User: What is the target, and where does the binder sit?

Reply: It is uS8, a protein of the bacterial small ribosomal subunit. The site covers one face of a helix and the neighboring strands and loops.

User: The target sequence is: MMVTDPISNMLIAIKNGAKAGKETVIIPHSNLKYAIASLLEREGYIKNVNKRGKKVKKFIACDIVYGTDKKTAKLTDLKRISKPSCRVYCPVGEIRNVRNGFGLAVFSTPKGLLTDREARAQKVGGELMFKIW

The starting nanobody, numbered sequentially rather than by an antibody scheme, is: QVQLVESGGGLAKPGGSLRLSCVATGTIFSSNNVGWYRQAPGKDRELVAEIAVSGRTRYADSVKGRFTISRDDAKNAVYLQMSDLKSEDTAVYYCNIQSYDASGFTDDDYDYWGQGTRVTVSS

Co-folded model of the target and the binder:
Amino acid sequence: MMVTDPISNMLIAIKNGAKAGKETVIIPHSNLKYAIASLLEREGYIKNVNKRGKKVKKFIACDIVYGTDKKTAKLTDLKRISKPSCRVYCPVGEIRNVRNGFGLAVFSTPKGLLTDREARAQKVGGELMFKIW
Amino acid sequence: QVQLVESGGGLAKPGGSLRLSCVATGTIFSSNNVGWYRQAPGKDRELVAEIAVSGRTRYADSVKGRFTISRDDAKNAVYLQMSDLKSEDTAVYYCNIQSYDASGFTDDDYDYWGQGTRVTVSS
Repeated sequence: MMVTDPISNMLIAIKNGAKAGKETVIIPHSNLKYAIASLLEREGYIKNVNKRGKKVKKFIACDIVYGTDKKTAKLTDLKRISKPSCRVYCPVGEIRNVRNGFGLAVFSTPKGLLTDREARAQKVGGELMFKIW
Repeated sequence: QVQLVESGGGLAKPGGSLRLSCVATGTIFSSNNVGWYRQAPGKDRELVAEIAVSGRTRYADSVKGRFTISRDDAKNAVYLQMSDLKSEDTAVYYCNIQSYDASGFTDDDYDYWGQGTRVTVSS
């Protein structure tokens, strides 16, 4: 019985915020979501990632990155790939670029959450979590 | 299995400096948000500093401008450079990894802690 997909919920919130032109998106906190947000900040899709709230009700605030026109988000789309109902694993030899290198994929590997480029450089395969472009 | 080993604690005089180190096995700091916490006698454990996967840092107000957190991914280590030490910095310092189930099918938190290293600041 499949109930929730916290990564999918987070990705949808970011995607919808970017489409709506929001400055900031607020996401319920978990260590996983904070790690993903931090990775997306490192890669330049979001910025000013920070924790807010009290120990019982914590949140992650993320600012959407927009292009030079200040209206078009750098983020075009996000797609959740591996789901509870259908897990997707890639050996390192099958990892491919996203959008000819314009985007990236995030893998869950024995070496942690890695981008497609990092996973290839470190010669590890893993579970394909999501793509972003 | 995750193990964290802190080192670098000891006795310091007010105004002095110490550098704490934490080395991990069974996990990789570079993929996790990592922090330093401290616990003084009779008090709750409190955040001192945190460094995110992005490199973004966060500090408790009481240590801003005096302490610096950093990471060295090649050594799988995180550091806390402590300067201008005060008596109120006396505590056991713990390093922490904010780990998770990377599948994303749950959002349960899995925090791991080291054994601690004692810092004593006295004249």

Reply: All structures and outcomes here are computational predictions, so real binding may differ. Each variant is compared with the reference, the best design so far.

User: What's the binding verdict on Y100L?

Reply: Unfavorable: much weaker predicted binding. Tyr100 in CDR3 rests against target Asn31, Leu32, Ala35 and Leu113. Leucine yields no reliable pose, perhaps because it cannot cover that largely nonpolar patch.

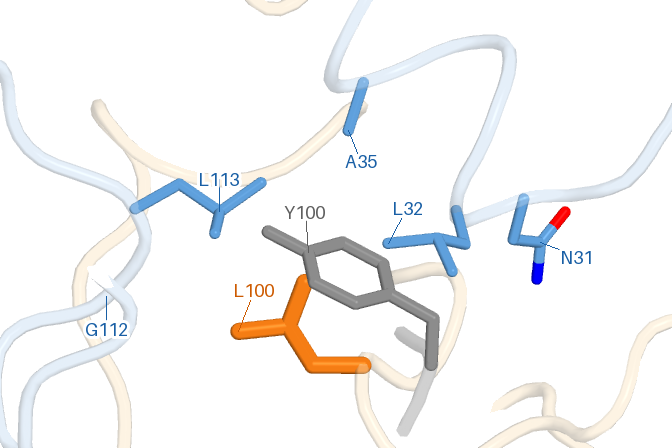
Y100L overlaid near target Asn31, Leu32, Ala35 and Leu113, with the old side chain gray, the new orange and target residues blue. Dashes in these pictures mark polar contacts in a single prediction; the description keeps to bonds found in a majority of the models.

User: Does V53I improve binding?

Reply: Yes, in the prediction. Val53 in CDR2 only grazes the target helix, whereas isoleucine packs against its Ala35, Ser38 and Arg42. The extra carbon probably fills a gap. This variant becomes the reference.

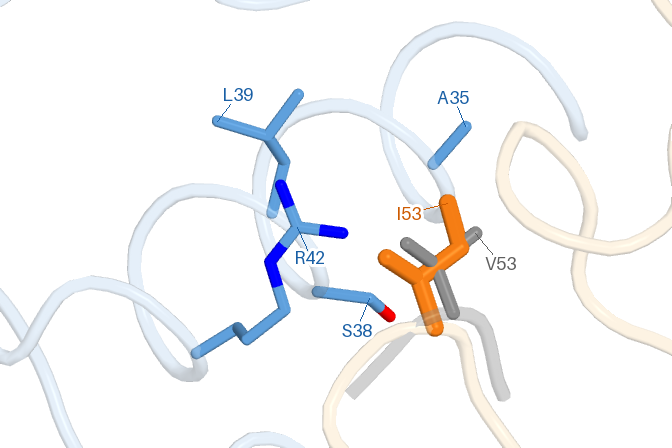
V53I beside target Ala35, Ser38, Leu39 and Arg42.

User: Assess whether S99G damages binding.

Reply: It does; predicted binding suffers badly. Ser99 in CDR3 hydrogen-bonds to target Asn31 through its backbone. Glycine has the same backbone atoms but gives no dependable pose, suggesting that serine helps shape the loop.

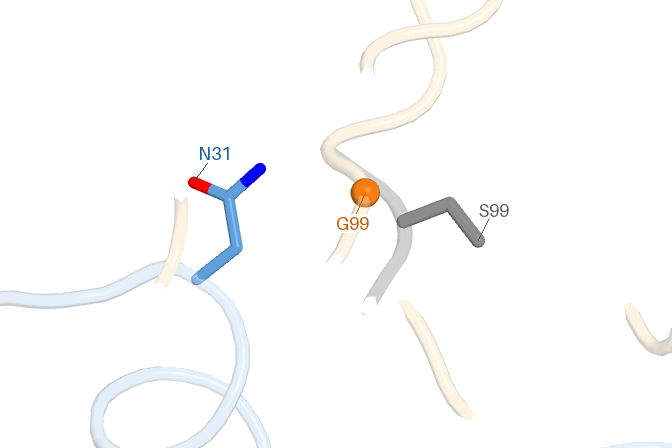
S99G overlaid near target Asn31.

User: What's the verdict on R56I?

Reply: Unfavorable: modelled binding is far weaker. Arg56 in CDR2 forms a salt bridge with target Glu41, touches Asn48 and hydrogen-bonds to the Val49 backbone. Isoleucine, short and nonpolar, merely leans on Glu41.

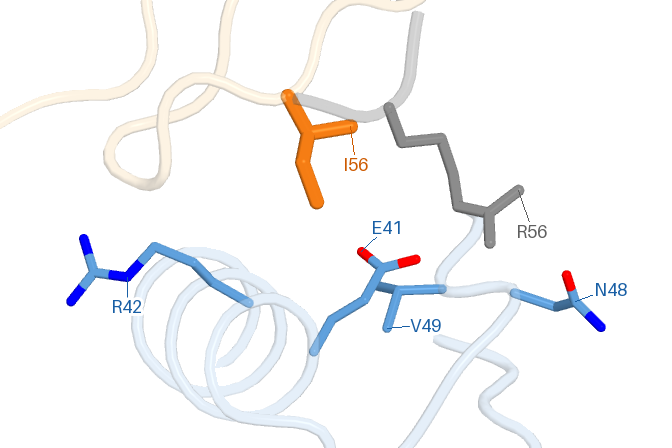
R56I with target Glu41, Asn48 and Val49.

User: Do S31H and Y110F together improve binding?

Reply: No, they make predicted binding much worse. Ser31 in CDR1 hydrogen-bonds to the backbone of target Lys111 and Leu113, while Tyr110 in CDR3 only brushes target Asn31. No trustworthy pose emerges. Histidine may crowd the target loop, but neither change is isolated.

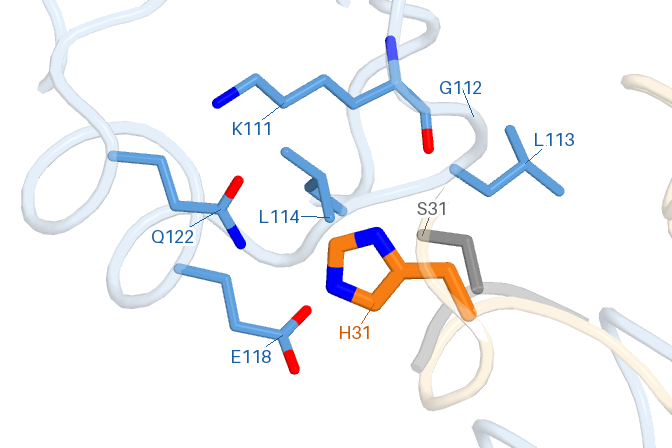
S31H overlaid near target Lys111, Gly112 and Leu113.

User: Assess whether S54N with Y110R damages binding.

Reply: It does; expected binding falls sharply. Ser54 in CDR2 hydrogen-bonds to target Glu41 and nestles against Arg42, while the binder's Tyr110 is peripheral. The pose becomes uncertain, and either change could be responsible.

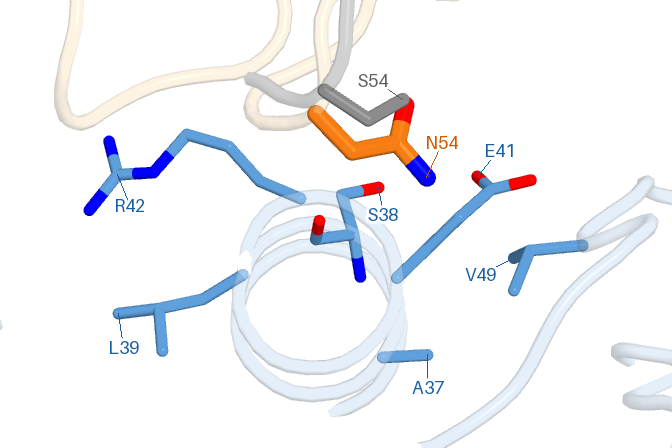
S54N overlaid near target Ser38, Glu41 and Arg42.

User: What's the verdict on S99D?

Reply: Unfavorable: much weaker computed binding. The backbone bond to target Asn31 survives, but binder Ser31 and Ala102 lose contacts with target Leu113. Since glycine also fares poorly, serine's small, neutral side chain may position the loop.

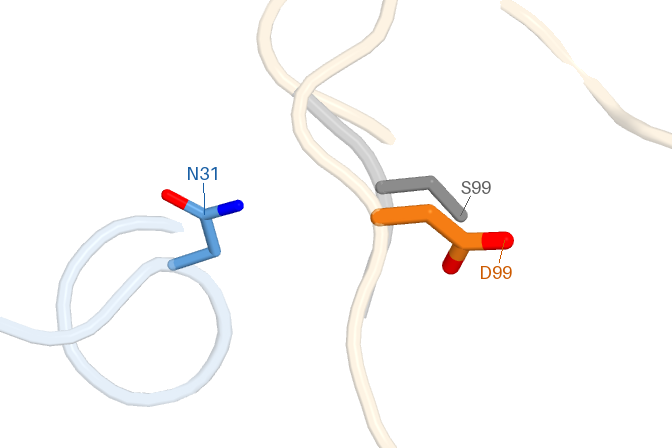
S99D beside target Asn31.

User: Does S54T improve binding?

Reply: No, it is predicted to be far worse. Threonine touches target Ser38 and Arg42 but loses serine's hydrogen bond to Glu41, and binder Asn33 loses its bond to target Ser38. Even one extra methyl seems to disturb the fit.

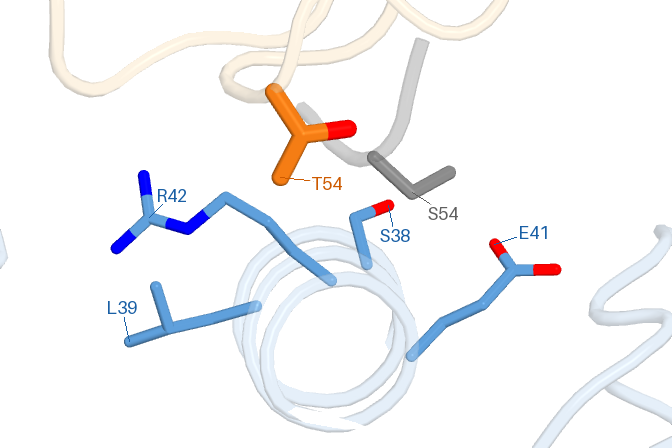
S54T with target Ser38, Glu41 and Arg42.

User: Assess whether D111N damages binding.

Reply: It does; modelled binding suffers heavily. Asp111 in CDR3 hydrogen-bonds to target Asn31, and asparagine leaves no reliable pose. Their shapes are similar, so the charged carboxylate, a stronger acceptor, probably matters.

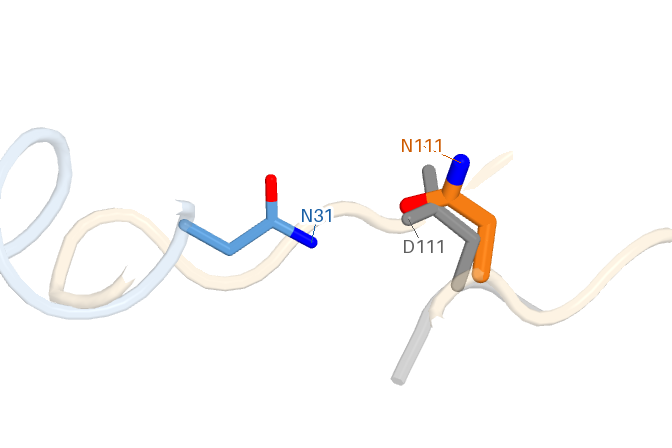
D111N overlaid near target Asn31.

User: What's the verdict on I28L with D107E?

Reply: Favorable: stronger predicted binding. In CDR1, Leu28 keeps isoleucine's packing on target Lys111, adds a backbone-to-backbone bond with it and reaches Gln122. Binder Thr27 now also engages target Lys111, and binder Ser31 bonds to target Leu113 through its backbone instead of its side chain.

In CDR3, Glu107 retains aspartate's salt bridge to target Lys33 and contact with Pro6, but leaves Ser30. The credit cannot be divided, and both changes join V53I in the reference.

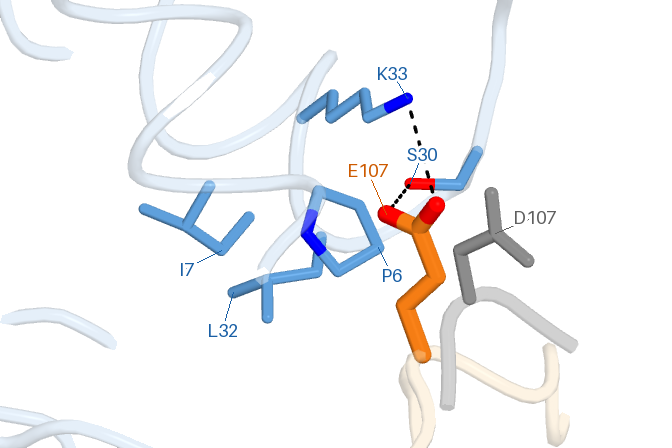
D107E with target Pro6, Ser30 and Lys33.

User: Do S99G and E107D together improve binding?

Reply: No, predicted binding is much worse. No dependable pose remains to show the CDR3 contacts with target Asn31, Pro6 and Lys33. S99G is already damaging alone, so this says little about restoring aspartate.

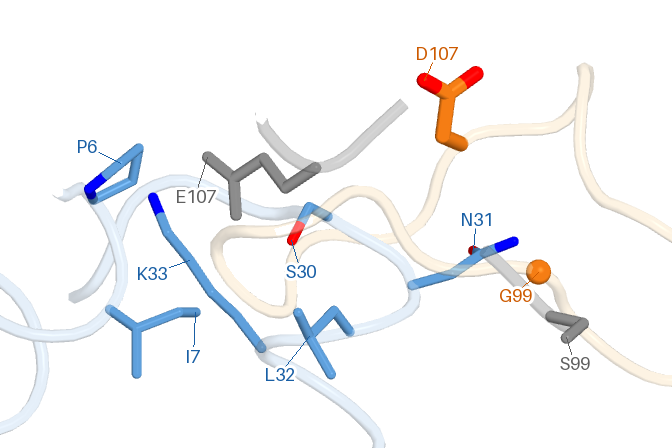
E107D and S99G overlaid near target Pro6, Asn31 and Lys33.

User: Assess whether A52F damages binding.

Reply: It does; expected binding drops steeply. Ala52 in CDR2 lies just within reach of target Tyr34 and Ser38. Phenylalanine leaves the pose uncertain, plausibly because there is no room for a ring.

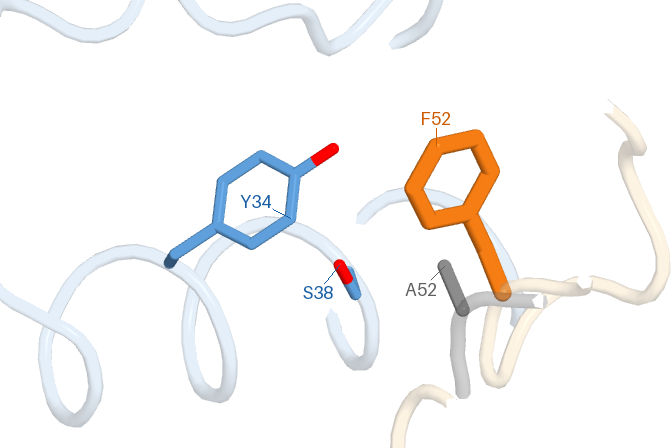
A52F beside target Tyr34 and Ser38.

User: What's the verdict on L28Y?

Reply: Unfavorable: weaker modelled binding. Tyrosine still rests on target Lys111 but loses leucine's backbone bond to it and the contact with Gln122. The larger ring may keep CDR1 from settling as closely.

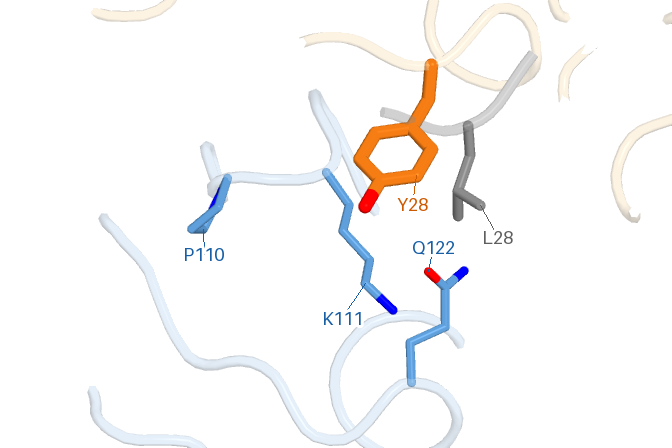
L28Y with target Pro110, Lys111 and Gln122.

User: Does R56K improve binding?

Reply: No, it is predicted to be roughly neutral, so the reference keeps arginine. Lysine trades the contacts with target Glu41 and Asn48 for a hydrogen bond to the Val49 backbone. A long, positive donor seems to matter more than the salt bridge itself.

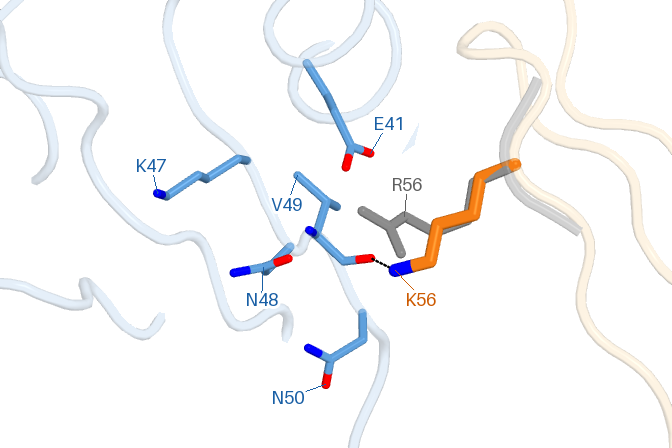
R56K with target Glu41, Asn48 and Val49.

User: Assess whether N32Q with R56Y damages binding.

Reply: It does; computed binding suffers greatly. Binder residue 32 only skims target Lys111 and Gly112 either way. Tyr56 lies against target Glu41 without arginine's salt bridge, and CDR1 loses backbone bonds to target Lys111 and Leu113. The lost charge fits the isoleucine result, though N32Q may contribute.

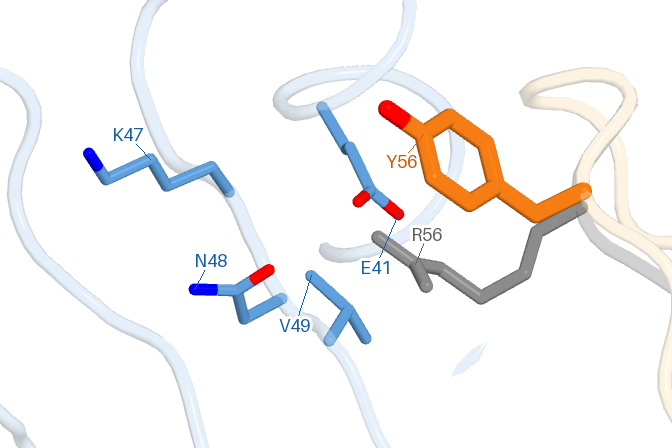
R56Y with target Glu41, Asn48 and Val49.

User: What's the verdict on L28Q with D109Q?

Reply: Unfavorable: far weaker predicted binding. Gln28 keeps the backbone bond to target Lys111 and hydrogen-bonds to Gln122, but loses leucine's packing. In CDR3, Gln109 gives up aspartate's bond to the backbone of target Asn31 and hardly touches that residue. Either loss could explain the result.

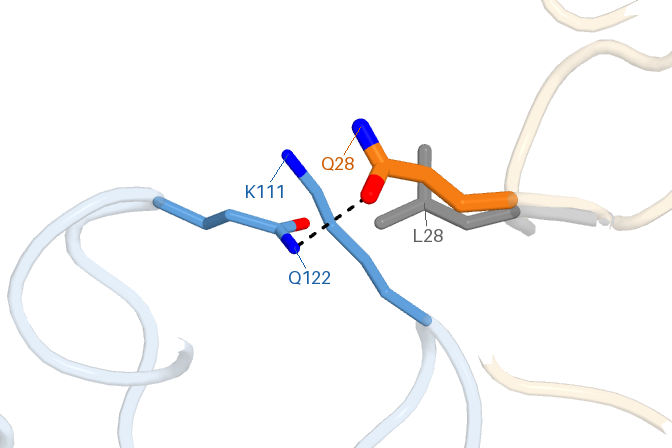
L28Q beside target Lys111 and Gln122.

User: Does E50T improve binding?

Reply: No, expected binding is much worse. Glu50 in CDR2 packs against and hydrogen-bonds to target Tyr34, and forms a salt bridge with Lys51. Threonine makes no lasting contact, probably lacking both the reach and the charge.

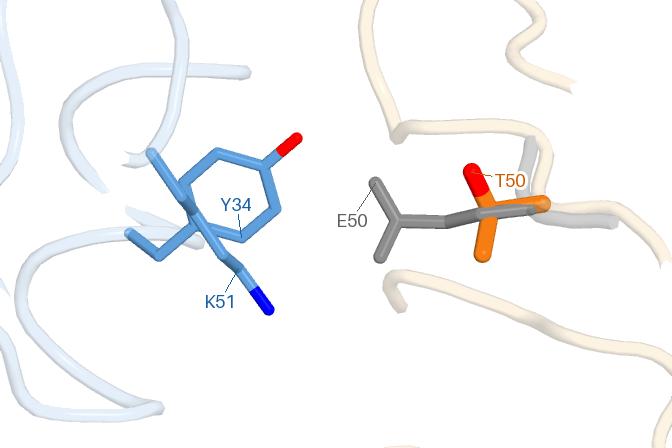
E50T with target Tyr34 and Lys51.

User: Which design is best overall?

Reply: The one carrying I28L, V53I and D107E, predicted to bind far better than the start, with a confidently modelled interface.

Its sequence is: QVQLVESGGGLAKPGGSLRLSCVATGTLFSSNNVGWYRQAPGKDRELVAEIAISGRTRYADSVKGRFTISRDDAKNAVYLQMSDLKSEDTAVYYCNIQSYDASGFTEDDYDYWGQGTRVTVSS

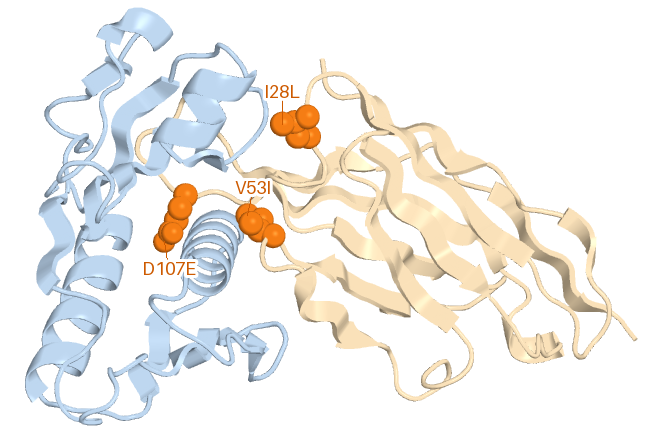
The final complex, with the target pale blue, the binder pale orange and side chains that differ from the start as orange spheres.

User: What does this target want from a binder?

Reply: Along the target helix, the predictions favor isoleucine at binder position 53, small residues at 52 and 54, and glutamate at 50 to meet target Tyr34 and Lys51. Position 56 suits arginine or lysine.

In CDR3, they favor keeping Ser99, aromatic Tyr100 and Asp111 around target Asn31 and Leu32, with an acid at 107 facing target Lys33. In CDR1, they favor Leu28 against target Lys111 and Gln122. Keeping binder Ser31 and Asp109 is prudent, though both are changed only in pairs.

They argue against rings at binder positions 28 and 52 and against removing the charges at 50, 56 or 111. Even conservative changes such as S54T and D111N carry a large predicted cost.